# Shaping an antibody Fv against the copper chaperone CopZ

The starting design is an antibody Fv modelled against the copper chaperone CopZ from an unclassified Desulfotomaculum.

Target: MAGQQTISLKVSGMSSMHCRAAVQDALTGIAGVKFAEVNLDQGKATVVFDPEVATVDKMREAIKQSGFEVV

Starting design: VH: QVQLVESGGGLVQPGRSLRLSCAASGFTFSRNTMHWVRQVPGKGLEWVSGISQNGEQTVYADFVKGRFTIARDNAKNSLFLQMNSLRAEDTALYYCAKRIRYYGRRPLESPVWGQGTTVTVSS VL: AIQMTQSPSSLSASVGDRVTITCRTSQTIDSLLNWYQQKPGKAPKLLIYDASHLQSGVPSRFSGSGYGTDFTLTISSLQPEDFATYFCQQDYNNIIAFGQGTKVEIK

Predicted structure:
Amino acid sequence: MAGQQTISLKVSGMSSMHCRAAVQDALTGIAGVKFAEVNLDQGKATVVFDPEVATVDKMREAIKQSGFEVV
Amino acid sequence: QVQLVESGGGLVQPGRSLRLSCAASGFTFSRNTMHWVRQVPGKGLEWVSGISQNGEQTVYADFVKGRFTIARDNAKNSLFLQMNSLRAEDTALYYCAKRIRYYGRRPLESPVWGQGTTVTVSS
Amino acid sequence: AIQMTQSPSSLSASVGDRVTITCRTSQTIDSLLNWYQQKPGKAPKLLIYDASHLQSGVPSRFSGSGYGTDFTLTISSLQPEDFATYFCQQDYNNIIAFGQGTKVEIK
Repeated sequence: MAGQQTISLKVSGMSSMHCRAAVQDALTGIAGVKFAEVNLDQGKATVVFDPEVATVDKMREAIKQSGFEVV
Repeated sequence: QVQLVESGGGLVQPGRSLRLSCAASGFTFSRNTMHWVRQVPGKGLEWVSGISQNGEQTVYADFVKGRFTIARDNAKNSLFLQMNSLRAEDTALYYCAKRIRYYGRRPLESPVWGQGTTVTVSS
Repeated sequence: AIQMTQSPSSLSASVGDRVTITCRTSQTIDSLLNWYQQKPGKAPKLLIYDASHLQSGVPSRFSGSGYGTDFTLTISSLQPEDFATYFCQQDYNNIIAFGQGTKVEIK
């Protein structure tokens, strides 16, 4: 299948399942994101996306607007 | 004025298909994950399926895996459940629901449930 | 999936009684637990969110507590309109898990 990439983003500031849920929602709300999974213990988000539709910059911005930072 | 209205329930024979619809209004549909929850008379609430905001990530309860397909159309503020290979045990009241939405730990949107649509699977 | 076990499954009580319902989860969910009330023929109604926060419009006789795996809903003085079924619920990984419910009946 053309047009899928996987990236791992380090996300700082997540301390609870509410924070994890907020980052999860921010990522799955981006057009072109096929899958997102946030691991609270590791402080990271794994995102599968169509790079012709979604960009890493949009992911960073969505996470920032949720109150967290991509390191 | 937040509202979810289900439709498409009815009486069908085992092995047949049915498509449920849910119309949303009064909130930003595309910012919310959406869910189907069912309730068999005399029993508890059973989560059936959920779908992400953009419709790309779907998840299903084990008891409906491979038979049901959840979908959404954000342009029409609509949620759907395609139910194939229906069985007697699928007889239930089916609710369309959205869960609480948070910003950090602050609640932004309350959960919303529809009134439900009844599916009866019987010979 | 997170397993959610309510106790008791049912109880009989009189108007004015203090009622306590517990919910236990198979893994920690911090405070991400809600309590719902459901009356026959009606959709579930949110009472408590985030373990202990009272939803707008819900009487102050309802309260919630807990963190981690053990949670409690308390009705301090039961009223006639409180005879209903109560569910705990949590939102994990886009899955909505429910306890099996606790039916509160008239003694």

Numbering is sequential along each chain, and residues without a VH or VL label belong to the target. The VL loops and CDR-H3 surround Met17 and His18 at one end of a helix. CDR-H2 covers the other end, around Thr28, and reaches the neighboring strand. All structures and binding effects here are predictions, plausible perhaps, but never measured.

## Along the helix, from Met17 to Asp25

Problem: VL Asp30 hydrogen-bonds to the Met17 backbone. What does VL D30S do?

Solution: Computed binding goes down, and the starting design remains the baseline, the best so far. The candidate has no reliable pose, but serine may be too short to reach that backbone.

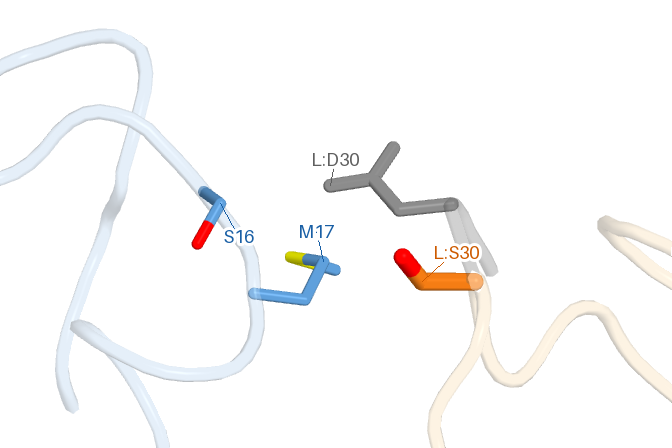
VL D30S beside Ser16 and Met17, with the old side chain gray, the new one orange and target residues blue. These views use one predicted model apiece and draw its polar contacts as dashes; only those that persist from model to model count as bonds in the text.

Problem: VH Thr33 grazes Asp25, and VH Pro107 makes no lasting target contact. How do VH T33I and P107L fare together?

Solution: The pair scores below the baseline and is dropped. Its placement is uncertain, so contacts cannot explain the result.

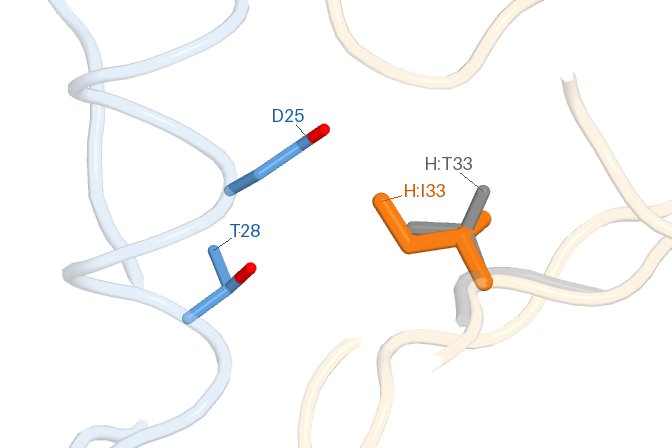
VH T33I near Asp25 and Thr28.

Problem: VH Arg99 forms a salt bridge with Asp25, while VH Gly104 brushes His18. What follows from VH R99Q with G104R?

Solution: This candidate is predicted to bind more weakly and is set aside. No dependable pose emerges. Removing the charge pair may matter, but so may replacing a flexible glycine.

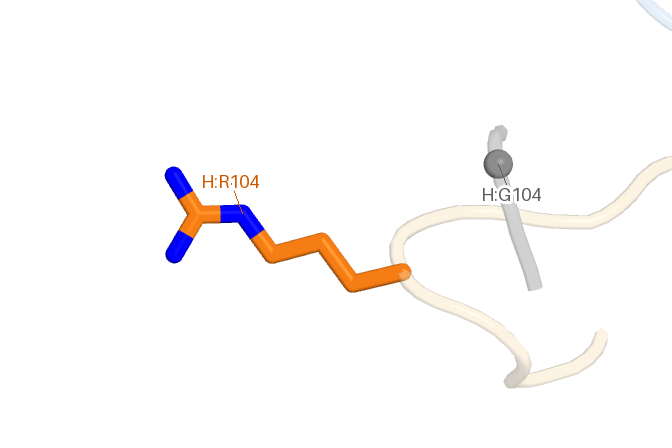
VH G104R, laid onto the earlier design's pose.

Problem: VL Asp50 rests against His18 and hydrogen-bonds to it. How does VL D50L compare?

Solution: The substitution is computed to be unfavorable, so aspartate stays. The pose is unresolved, but leucine cannot hydrogen-bond through its side chain, which suggests that His18 prefers a polar partner here.

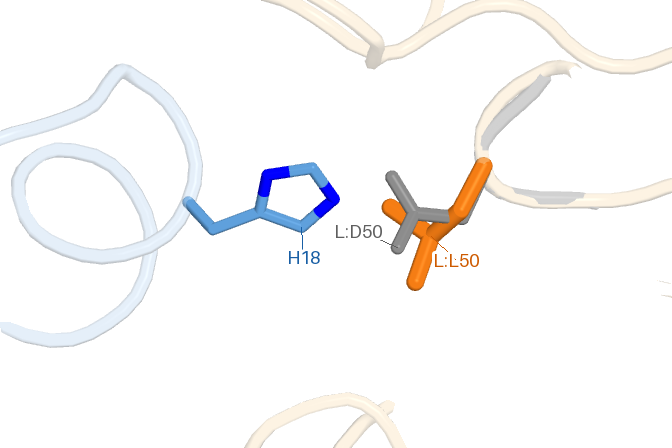
VL D50L beside His18, laid onto the earlier design's pose.

## The helix ends and the neighboring strand

Problem: VH Gln53 hydrogen-bonds to Thr28 and the Asp25 backbone, and lies against Thr28 and Gly29. What happens with VH Q53N?

Solution: Computed binding goes up, making this the baseline. Asparagine keeps those hydrogen bonds and trades packing against Gly29 for a bond to its backbone, while VH Asn54 settles against Thr28. The shorter amide probably lets the loop sit closer.

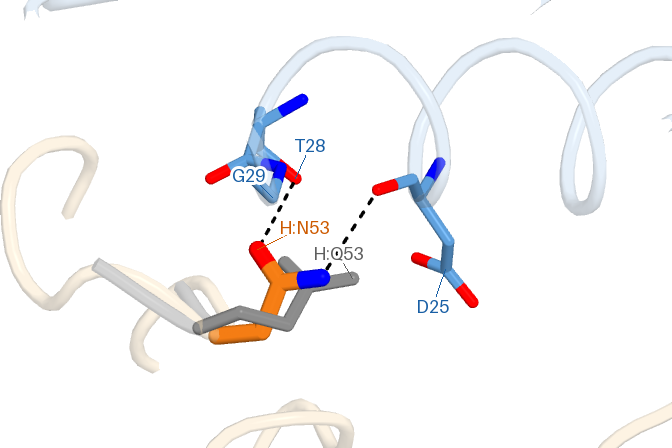
VH Q53N with Asp25, Thr28 and Gly29.

Problem: VL Asp30 bonds to the Met17 backbone, and VL Tyr92 now touches Met17 and Arg20, hydrogen-bonding to the latter. What about VL D30E with Y92N?

Solution: The pair brings a predicted gain and is carried forward. Glutamate keeps the backbone bond and adds packing against Ser16 and Met17, whereas VL Asn92 only skims Arg20. Glutamate's reach may help, though neither substitution is tested alone.

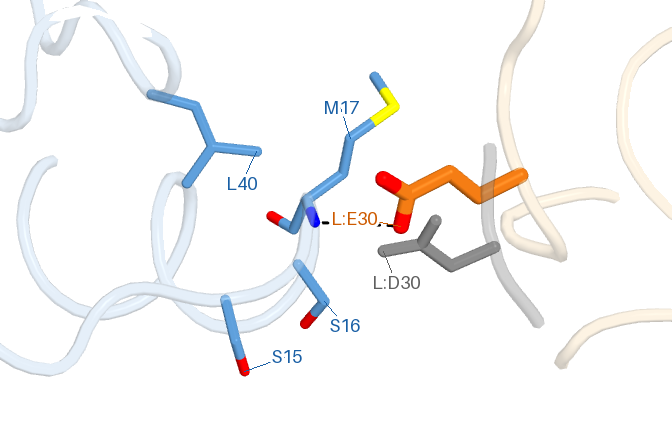
VL D30E among Ser15, Ser16, Met17 and Leu40.

Problem: VH Glu56 lies along Lys34 and forms a salt bridge with it. What does VH E56W change?

Solution: It scores below the baseline and is discarded. Tryptophan still touches Lys34, and VH Asn54 gains a bond to that residue's backbone. However, the salt bridge goes, as do some CDR-H2 contacts with Thr28 and Gly29. Both lost charge and added bulk may contribute.

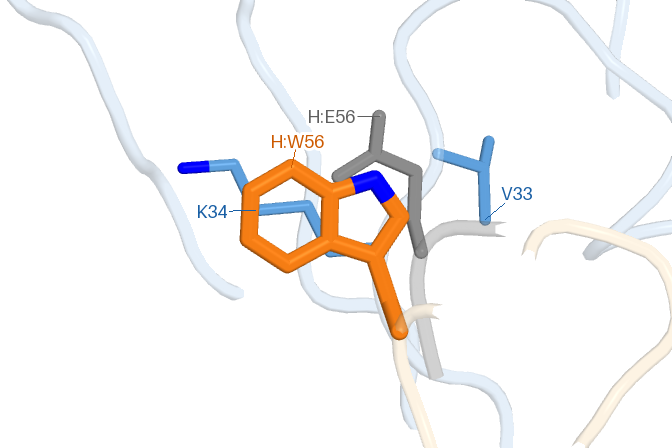
VH E56W beside Val33 and Lys34.

Problem: VH Asn54 hydrogen-bonds to the backbones of Thr28, Ile30 and Val33, and touches Thr28 and Gly29. How does VH N54S fare?

Solution: The predicted loss is large, and asparagine stays. Serine retains a bond to Thr28 but none to Ile30 or Val33, and VH Asn53 and VH Gln57 also lose hydrogen bonds. The amide appears to anchor the whole loop by bridging backbone groups that a small hydroxyl cannot span.

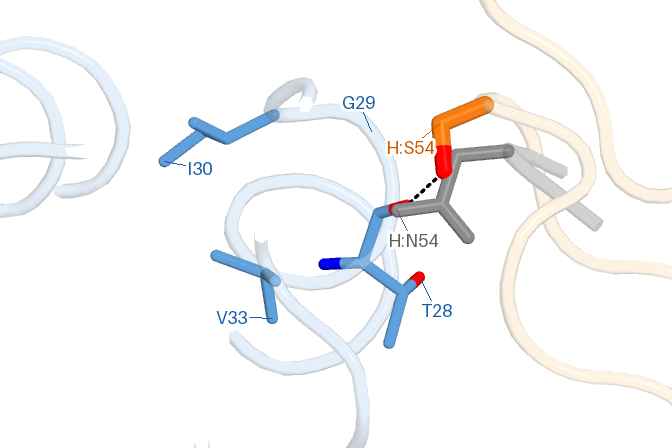
VH N54S with Thr28, Gly29, Ile30 and Val33.

## The helix face from Gln24 to Gly29

Problem: VL Asn94 makes only glancing contact with Gln24. What is the effect of VL N94P?

Solution: Computed binding goes down sharply, and the baseline stands. The candidate cannot be placed reliably. Proline restricts the backbone and lacks an amide hydrogen, so it may distort CDR-L3.

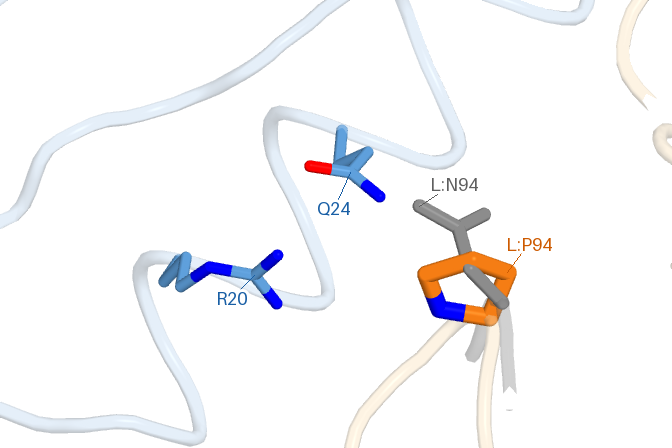
VL N94P near Arg20 and Gln24.

Problem: In the baseline, VL Asn93 hydrogen-bonds to Asp25. What comes of VL N93R?

Solution: The candidate is predicted to bind more tightly and becomes the baseline. Arginine lies along Gln24 and Asp25, forms a salt bridge with Asp25 and hydrogen-bonds to Thr28. Its length and positive charge seem well matched to this acidic spot.

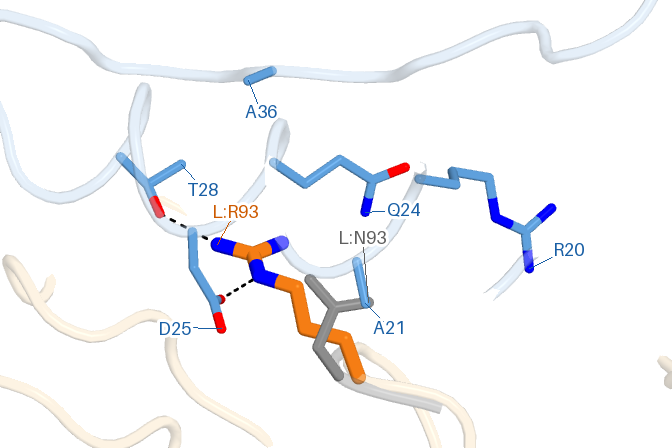
VL N93R with nearby residues including Gln24, Asp25 and Thr28.

Problem: VH Asn53 touches Thr28 and bonds to it and to the Asp25 backbone. What does the reversal VH N53Q do in this setting?

Solution: It scores far below the baseline and is not kept. Glutamine makes the same hydrogen bonds and touches Gly29, but VH Asn54 loses its packing and backbone-to-backbone bond with Thr28. The extra length probably displaces this neighbor.

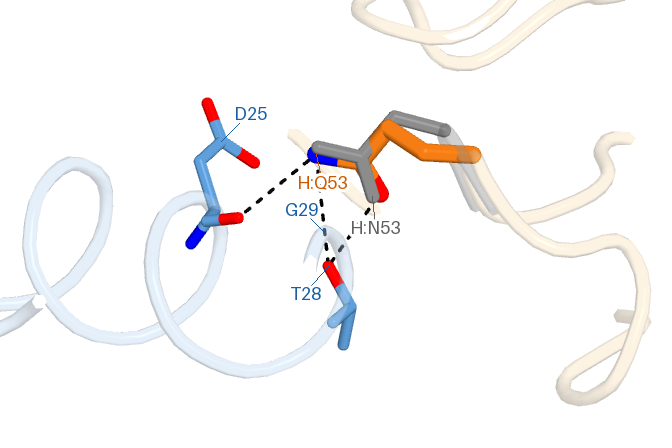
VH N53Q beside Asp25, Thr28 and Gly29.

Problem: VH Asn53 engages Asp25 and Thr28, while VH Ser110 has no persistent target contact. What if VH N53Q comes with S110G?

Solution: The result is a large predicted loss, and neither is retained. VH Gly110 stays off the target, VH Asn54 loses the same contacts, and VH Ser52 leaves Thr28. Given the previous candidate, glutamine is the likely cause.

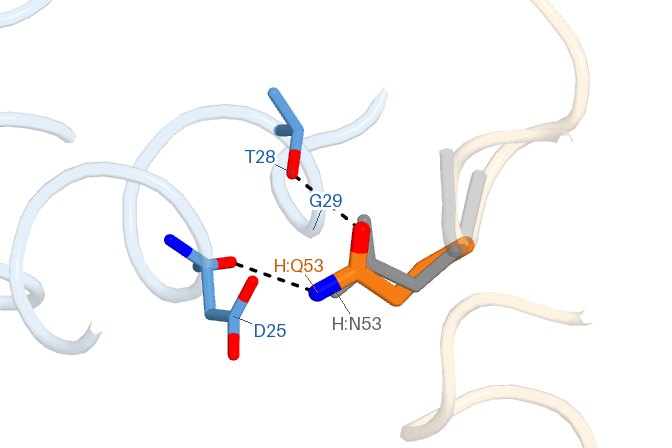
VH N53Q in the paired candidate, with Asp25, Thr28 and Gly29.

Problem: VL Asn94 still just grazes Gln24. How does VL N94L compare?

Solution: Leucine is computed to be favorable and joins the baseline. It has no stable target contact, so the interface does not explain the gain. Alongside the proline result, this suggests that the position acts through loop shape.

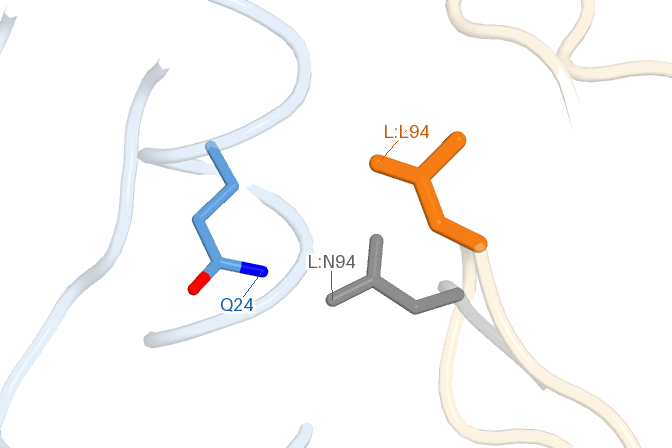
VL N94L near Gln24.

## Around His18 and across to Thr28

Problem: VH Tyr102 leans on His18. What does VH Y102F do?

Solution: Computed binding is about unchanged, and tyrosine stays. Phenylalanine has no consistent target contact, while VH Asn54 picks up packing against Gly29. The tyrosine's contact with His18 may therefore contribute little.

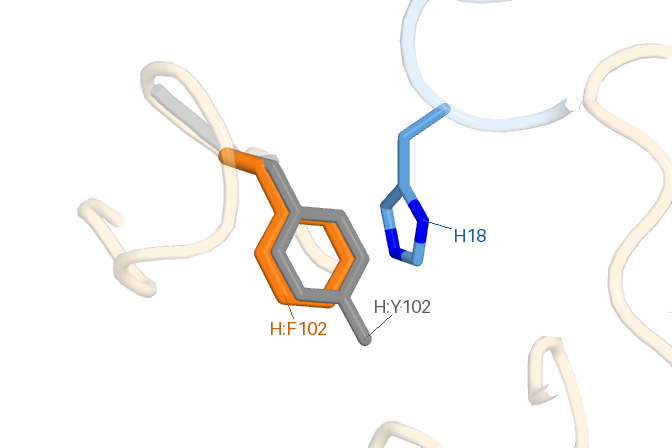
VH Y102F beside His18.

Problem: VL Leu32 nestles against Met17 and His18, and VL Asn92 now hydrogen-bonds to Arg20. What follows from VL L32K with N92H?

Solution: The pair is predicted to bind much more weakly and is dropped. There is no trustworthy pose. A charge beside nonpolar Met17 could be costly, as could disturbing the Arg20 bond, but the effects cannot be separated.

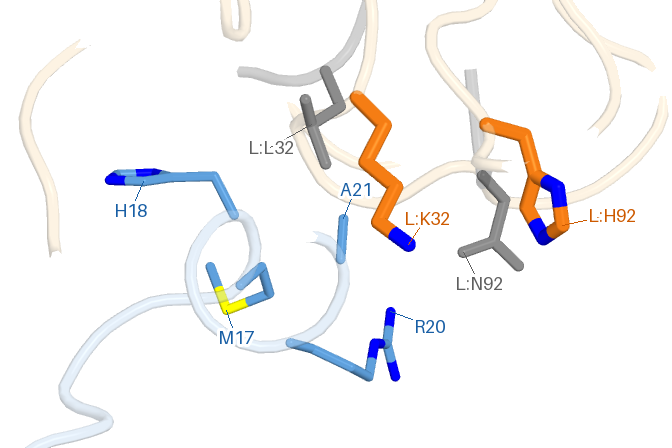
VL L32K and N92H with Met17, His18, Arg20 and Ala21.

Problem: VH Arg105 sits against His18. How does VH R105Y fare?

Solution: It is computed to be unfavorable, so arginine remains. Tyrosine touches His18 and Cys19 and hydrogen-bonds to Ser16. These added contacts leave the loss unexplained.

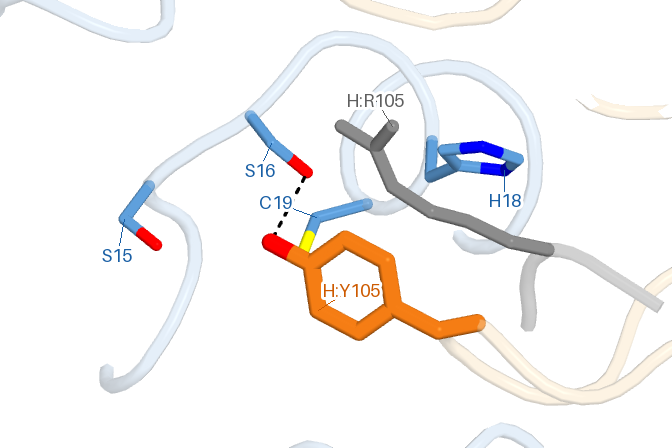
VH R105Y among Ser15, Ser16, His18 and Cys19.

Problem: VH Asn54 bonds to the Thr28, Ile30 and Val33 backbones, while VL Glu30 touches Ser16 and bonds to the Met17 backbone. What happens with VH N54S and VL E30P?

Solution: Computed binding goes down steeply, leaving the baseline in place. No convincing pose is found. The serine already gave a large predicted loss alone, so proline's share is unknown.

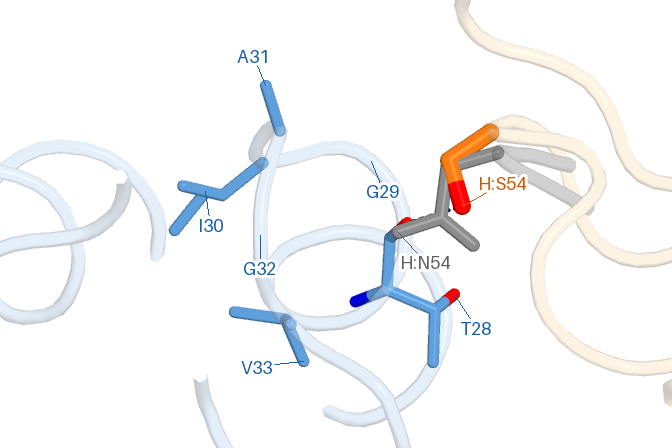
VH N54S beside the stretch from Thr28 to Val33.

## The whole interface

The best design carries VH Q53N with VL D30E, Y92N, N93R and N94L. It scores far above the start, and its interface is predicted with confidence.

Final design: VH: QVQLVESGGGLVQPGRSLRLSCAASGFTFSRNTMHWVRQVPGKGLEWVSGISNNGEQTVYADFVKGRFTIARDNAKNSLFLQMNSLRAEDTALYYCAKRIRYYGRRPLESPVWGQGTTVTVSS VL: AIQMTQSPSSLSASVGDRVTITCRTSQTIESLLNWYQQKPGKAPKLLIYDASHLQSGVPSRFSGSGYGTDFTLTISSLQPEDFATYFCQQDNRLIIAFGQGTKVEIK

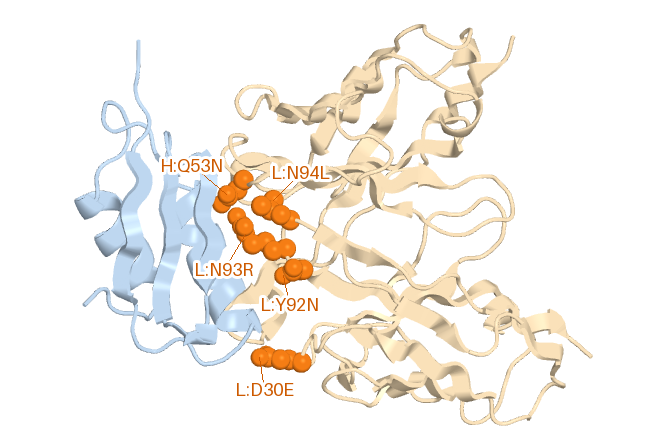
The final complex, with the target pale blue, the binder pale orange and side chains that differ from the start as orange spheres.

Around Thr28, the predictions favor short amides that bond to exposed target backbone: VH Asn53 and VH Asn54. Along the strand, they prefer glutamate to tryptophan at VH 56, which ends up against Gly32 and Lys34. At Asp25 they favor a long, positive side chain, with VL Arg93 supplying the final salt bridge.

Near Met17 and His18, the favored arrangement combines nonpolar packing from VL Leu32 with hydrogen bonds from VL Glu30, VL Asp50 and VL Asn92, though several of these were changed only alongside other substitutions. Just off the interface, VL 94 does better with leucine.

The predictions argue against lengthening VH 53, putting serine at VH 54 or VL 30, making VL 50 nonpolar, and introducing proline at VL 94 or tyrosine at VH 105.